Reshaping a nanobody against a Paenibacillus ketoacyl synthase domain protein

The starting design is a 120-residue nanobody, modelled against a beta-ketoacyl synthase N-terminal domain-containing protein from Paenibacillus. Every structure and binding outcome here is computed, and none is measured.

Target sequence: MKTELTFNVLYSGTRSGGENQSLVDIAIAQMEANRQWLTDLDVLVLCHHANTSHAERNCAKIRRALDLLDTLPLTLGHSGSQAFSHALSLLEWLMSGGEYRRAVCILADEEFGQNGLPLPVQENPLSIIEIMPL

Starting design: DVQLVESGGGLVQPGGSLRLSCAASGDTSRIFFMGWYRQAPGKQRELVATIKRNGDSKYADSVKGRFTISRDNAKNTVYLQMNSLRPEDTAVYYCNAFVWITPYSIDVYWGQGTLVTVSS

Structure prediction before any mutation:
Amino acid sequence: MKTELTFNVLYSGTRSGGENQSLVDIAIAQMEANRQWLTDLDVLVLCHHANTSHAERNCAKIRRALDLLDTLPLTLGHSGSQAFSHALSLLEWLMSGGEYRRAVCILADEEFGQNGLPLPVQENPLSIIEIMPL
Amino acid sequence: DVQLVESGGGLVQPGGSLRLSCAASGDTSRIFFMGWYRQAPGKQRELVATIKRNGDSKYADSVKGRFTISRDNAKNTVYLQMNSLRPEDTAVYYCNAFVWITPYSIDVYWGQGTLVTVSS
């Protein structure tokens, strides 16, 4: 079965090293300000470099803060610079059955830039990406 | 933890064949799919093929009809049979595995890679 995905970047930004707000808290604030992004959201994927327990608590925090009761929360770890590629592979697998039609992926890369190199302490990129089957 | 070890790379002439192996060890019971990627010199790493635990597989268009991914669940090993090899298939081939850590958490593990060189 062949499943092709499309994606749309909803948010792309960088947390300043002088800010105390976590990337997860920034993601929540962005999604709260743009609640249209949450319509019919089947899956939430948090891509992370933290340990699994910490990532799960943050994913649950996002789901509770945004009242996403019918959304499957997933964390995806150990991906490094390949985080988005792995998220696409995972979602291609999940969406091939037709049950899941819309996902949001949060790339909360605290130590990596878009090119896969470590970022300075002052720059922590955050991306929020909508992913759907074609 | 899961460890992946690739083997089977080498030098082969155009039109030839190679079979790559990826042996998984450790806590392999929660692997739900595995894949092969490759990285040619000066290029980005790209997906070659994936295979689910049940045997369902997908291929990049560039390798369809020439490469076959398969698995032996008893040995926790995934294979990539590469036929009709071309110079553009020259790359380091990497195996990965997607592993359920909890019902909500997935980690991805990589092997160290095996070099395939296709040249006369």

Numbering runs sequentially along each chain. The binder's CDR3 loop pairs backbone to backbone with a target strand at T75 and G77. Binder residues F32, F33 and K52 gather around W93 on a target helix, while binder F98, V108 and W110 meet that helix at H86.

How does F32M affect the binder, whose F32 in CDR1 rests against target L90 and W93? It is predicted to outperform the start by a wide margin, and becomes the working design. Methionine keeps both contacts and adds a backbone hydrogen bond to W93, although binder V108 loses its bond to target G77. A flexible side chain may let the loop settle differently.

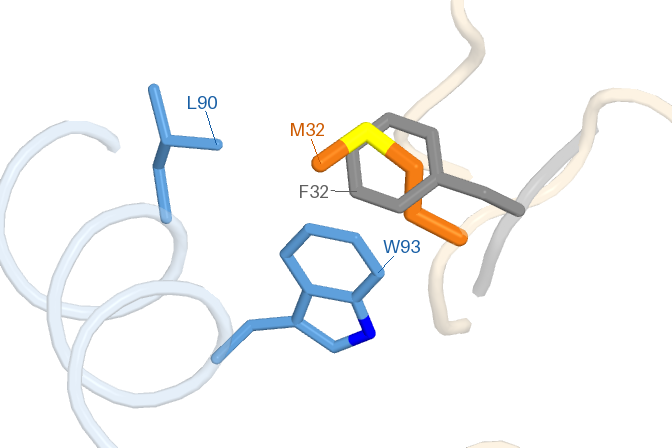
F32M beside target L90 and W93, with the old side chain gray, the new one orange and target residues blue. Only one of the repeated predictions is pictured each time, with dashes for its possible hydrogen bonds; the description keeps to bonds found in a majority of the models.

Does F33L damage predicted binding, given that binder F33 lies against target S89, L90 and W93? It does; modelled binding suffers greatly. Leucine reaches only S89, suggesting that it cannot span the hydrophobic patch as the ring does.

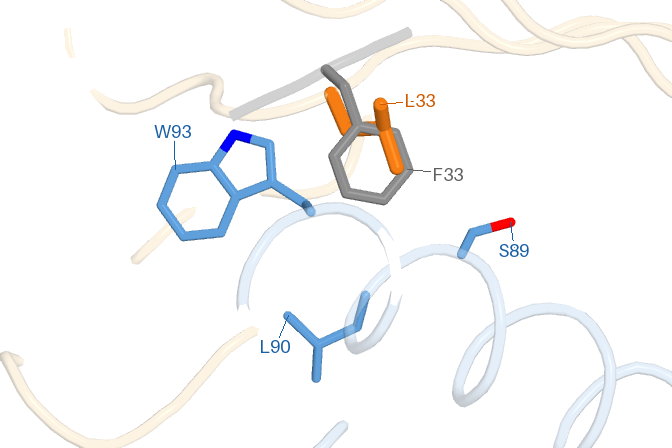
F33L with target S89, L90 and W93.

What is F98A expected to do to binding strength, when this CDR3 ring touches target L76, H86, S89 and L90? Probably weaken it severely. No reliable pose emerges, but alanine plausibly leaves a cavity where the ring bridges strand and helix.

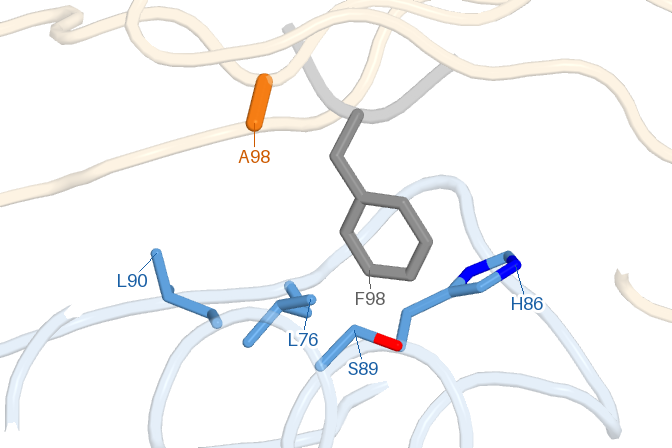
F98A with target L76, H86, S89 and L90.

After F33R replaces the ring covering target S89, L90 and W93, is the nanobody predicted to bind more or less avidly? Far less avidly, the model suggests. Its placement is uncertain, and a charged group presumably suits this largely nonpolar spot poorly.

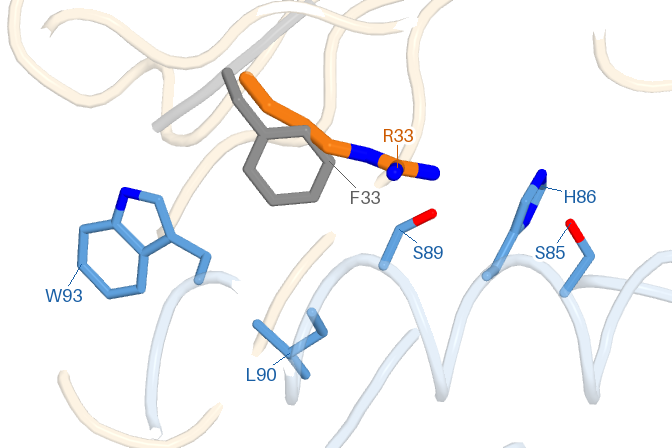
F33R laid onto the earlier pose, with target S85, H86, S89, L90 and W93.

Is the target expected to be held less tightly after F98L changes the residue touching its L76, H86, S89 and L90? Yes, less tightly in the model. Leucine retains only H86, and new contacts from binder N96, V108 and W110 apparently cannot make up for the lost packing.

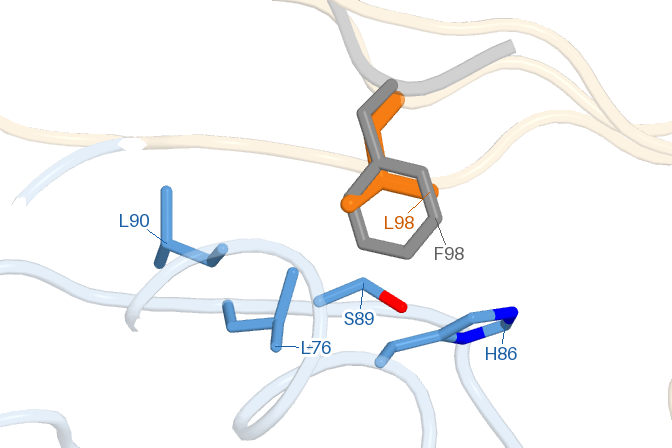
F98L with target L76, H86, S89 and L90.

What happens when the binder carries F33P/I106L? Its F33 covers target S89, L90 and W93, while its I106 touches target L74, L76 and L90 and pairs with the backbone of T75 and G77. Predicted binding deteriorates sharply. No dependable pose results, and this round alone cannot separate the two replacements.

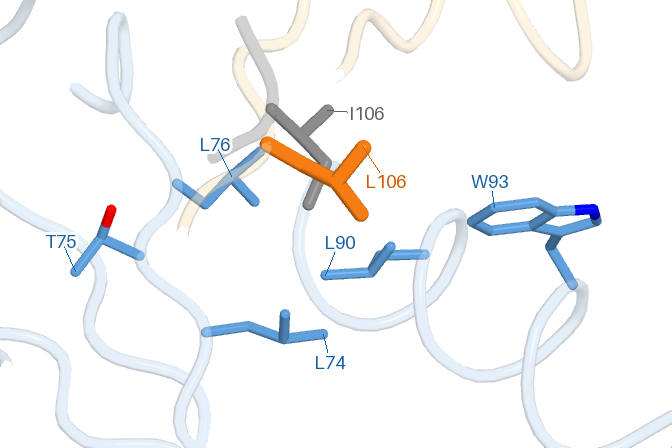
I106L with target L74, T75, L76, L90 and W93.

How does F98H, which changes the ring lying against target L76, H86, S89 and L90, compare with the working design? It probably underperforms. Histidine hydrogen-bonds to the backbone of target H86, and binder Y37 to target S89, but the old packing disappears. The smaller, polar ring seems a poorer partner for the leucines.

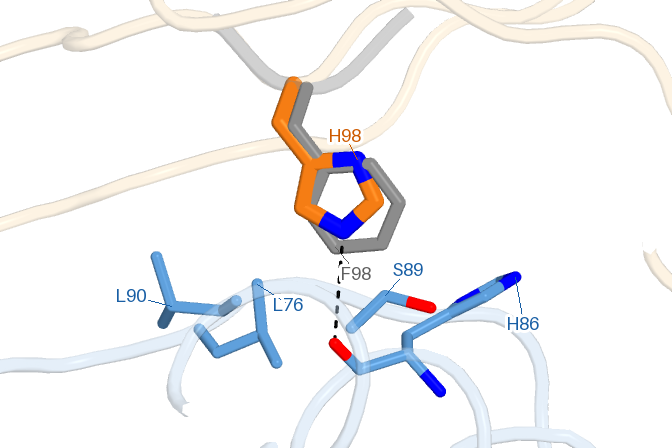
F98H with target L76, H86, S89 and L90.

Does F33P alone, replacing the ring on target S89, L90 and W93, harm predicted binding? It does; computed binding suffers badly, with no trustworthy pose. Proline offers little surface and may distort CDR1, which could be enough to explain the F33P/I106L result.

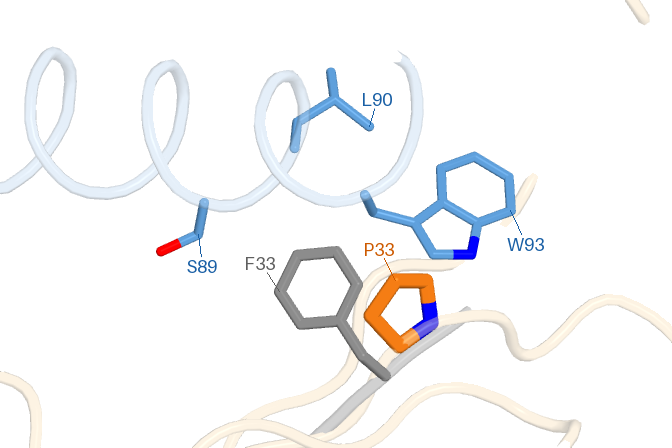
F33P with target S89, L90 and W93.

What should I106L alone do, at a position that touches target L74, L76 and L90 and pairs with T75 and G77? It is expected to strengthen binding, and joins F32M in the working design. Leucine keeps the backbone bonds but packs only against L90. Its branching may fit more comfortably, though the contacts do not explain the gain.

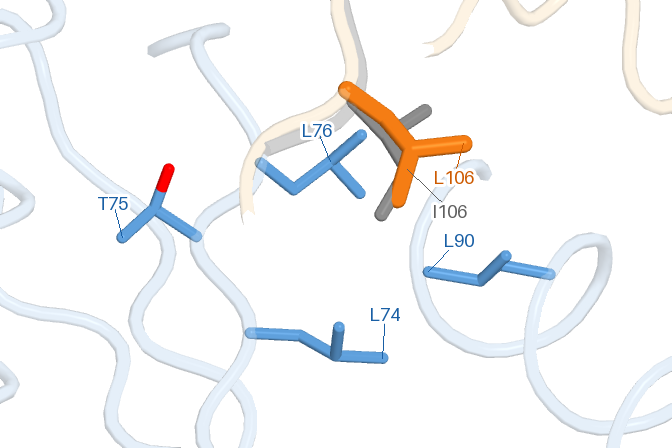
I106L with target L74, T75, L76 and L90.

Is modelled binding more or less avid after D56F/F98Y, where binder D56 touches target W93 and binder F98 now touches target L76, H86 and L90? Much less avid, by prediction. The new F56 stays on W93, while tyrosine packs against and hydrogen-bonds to H86 but leaves both leucines. Its hydroxyl may pull the ring aside, although either replacement could be responsible.

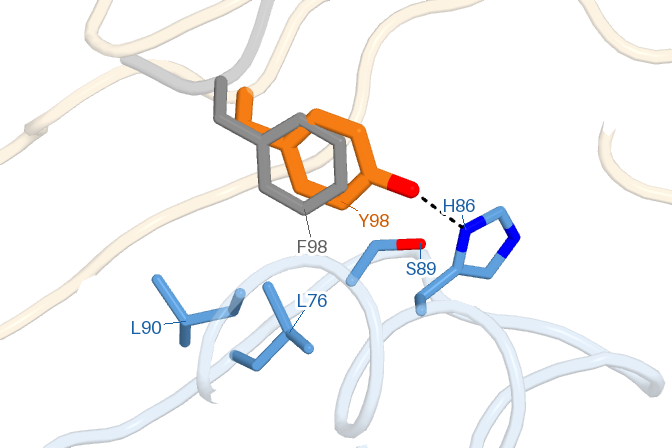
F98Y with target L76, H86, S89 and L90.

Will T50F/V108Q loosen the predicted grip, given that binder T50 touches and hydrogen-bonds to target W93, and binder V108 rests on target H78 and H86? Yes, modelled binding is far weaker, and the pose is unresolved. Phenylalanine cannot make threonine's side-chain hydrogen bond, and glutamine makes a compact contact longer and polar; either might matter.

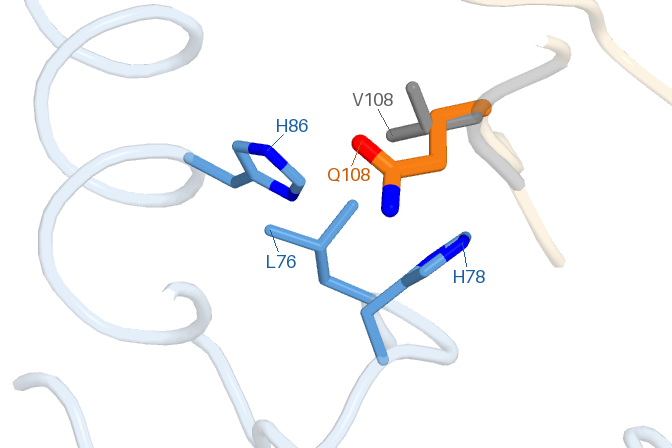
V108Q laid onto the earlier pose, with target L76, H78 and H86.

What happens with M32F/K52L, when binder M32 now touches target L90 and L94, and binder K52 lies against target W93? Predicted binding improves, and both replacements are carried forward. The restored F32 reaches L90, W93 and L94, while leucine keeps the W93 contact. An uncharged neighbour may suit that tryptophan better, but neither replacement is isolated here.

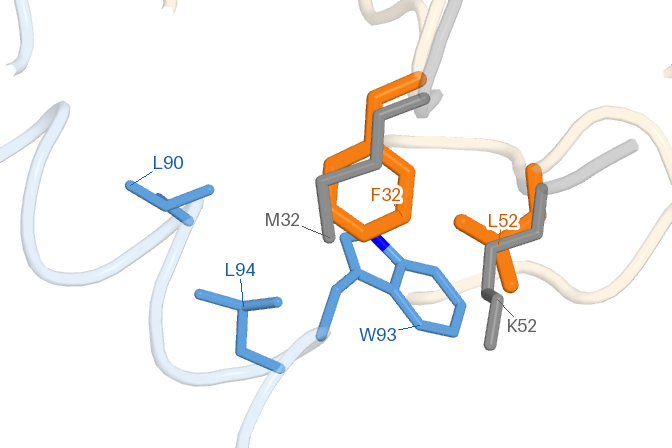
M32F/K52L with target L90, W93 and L94.

How does F33Y/I101S compare with the working design, where binder F33 covers target S89, L90 and W93, and binder I101 touches target T52? It probably falls short. Tyrosine stays on L90 and W93 and hydrogen-bonds to S89 and the L90 backbone, but binder Y37 loses its own bond to S89. Serine only grazes T52, and binder S105 stops packing against target E56. The losses may outweigh the new bonds, with each replacement's share unknown.

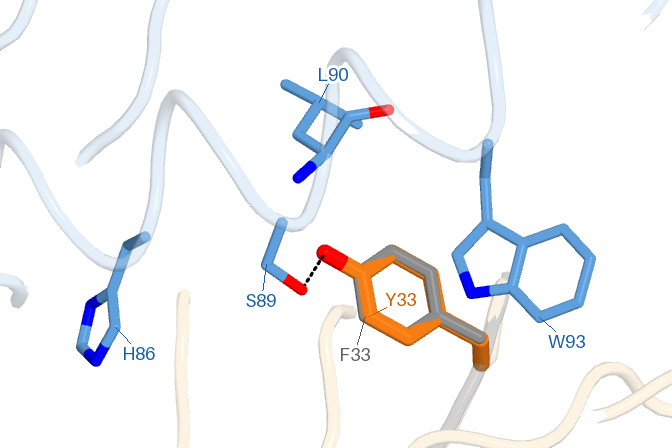
F33Y with target H86, S89, L90 and W93.

Does D56I, at a CDR2 position touching target W93, impair predicted binding? It does, according to the model. Isoleucine still meets W93, while binder K58 trades packing on target E92 for a hydrogen bond to its backbone, and binder Y37 leaves target H86. The extra hydrophobic surface finds no new partner and may unsettle nearby contacts.

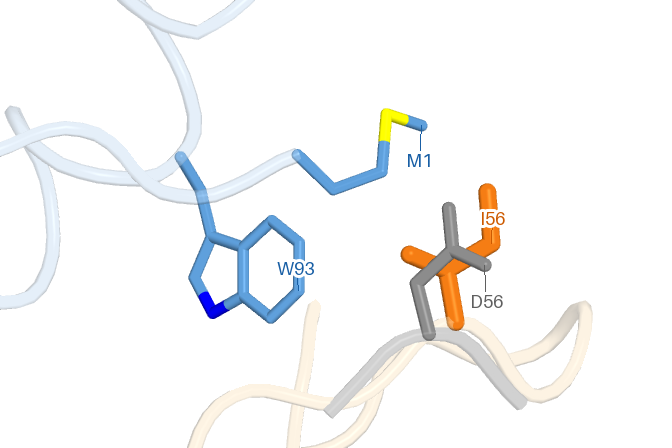
D56I with target M1 and W93.

What would F98Q do in place of the ring spanning target L76, H86 and L90? It is expected to weaken binding greatly. Glutamine touches L76 and H86 and hydrogen-bonds to the latter, but binder F33 loses target L90 and W93. Despite gains elsewhere, this suggests that the ring at 98 helps support the neighbouring hydrophobic packing.

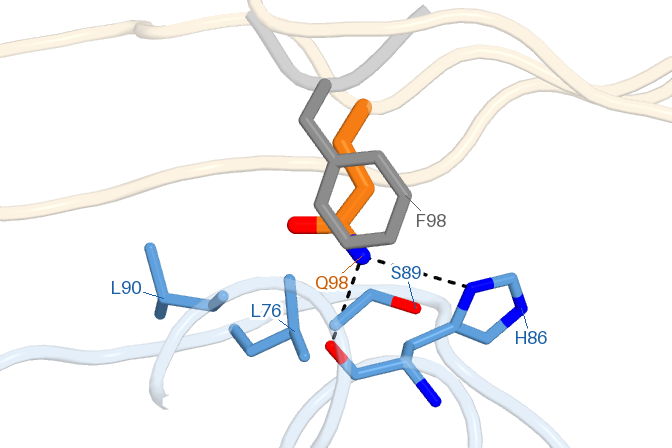
F98Q with target L76, H86, S89 and L90.

Is the nanobody predicted to bind more or less avidly after Y104R/D107T? Its Y104 lies on target L72 and P73 and pairs with the T75 backbone, while its D107 only brushes target T52 and G77. It is expected to bind far less avidly, with no convincing pose. Losing the aromatic cover over the strand is a plausible cause, but D107T may contribute.

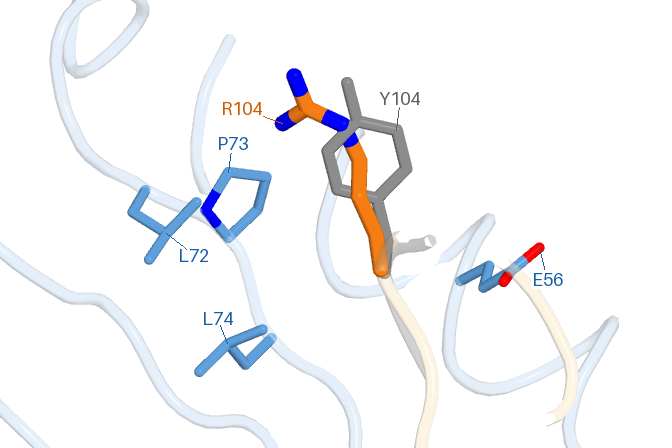
Y104R with target E56, L72, P73 and L74.

The best design overall comes from the M32F/K52L round and is predicted to bind far better than the start. With position 32 back to phenylalanine, its net change is K52L/I106L.

Final design: DVQLVESGGGLVQPGGSLRLSCAASGDTSRIFFMGWYRQAPGKQRELVATILRNGDSKYADSVKGRFTISRDNAKNTVYLQMNSLRPEDTAVYYCNAFVWITPYSLDVYWGQGTLVTVSS

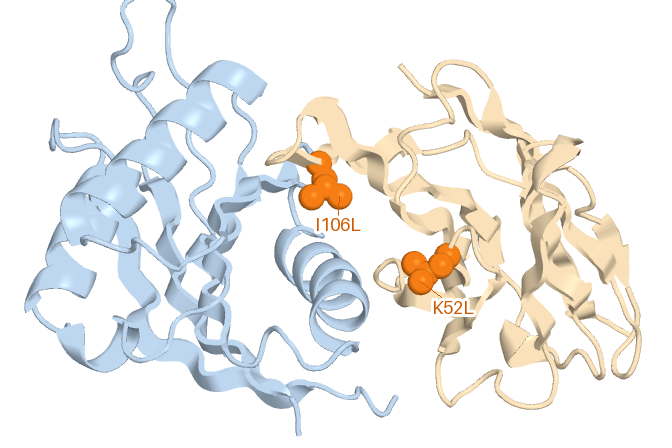
The final complex, with the target pale blue, the binder pale orange and the K52L/I106L side chains as orange spheres.

The predictions favor a binder that pairs its CDR3 backbone with target T75 and G77 and covers the adjoining surface at L76, H86, L90 and W93. Phenylalanines at binder positions 33 and 98 appear to carry that packing, and every variant replacing either fares worse. Leucine is preferred to isoleucine at binder 106. Binder 32 takes a sizeable hydrophobic residue, with methionine favored in the starting context and phenylalanine doing well alongside L52 and L106.

The predictions also favor aspartate over isoleucine at binder 56. Binder T50, I101, Y104, D107 and V108 look worth retaining, though only on the evidence of paired replacements. What to avoid is shrinking, charging or adding polarity to the two central rings, since new hydrogen bonds there do not appear to repay lost nonpolar packing.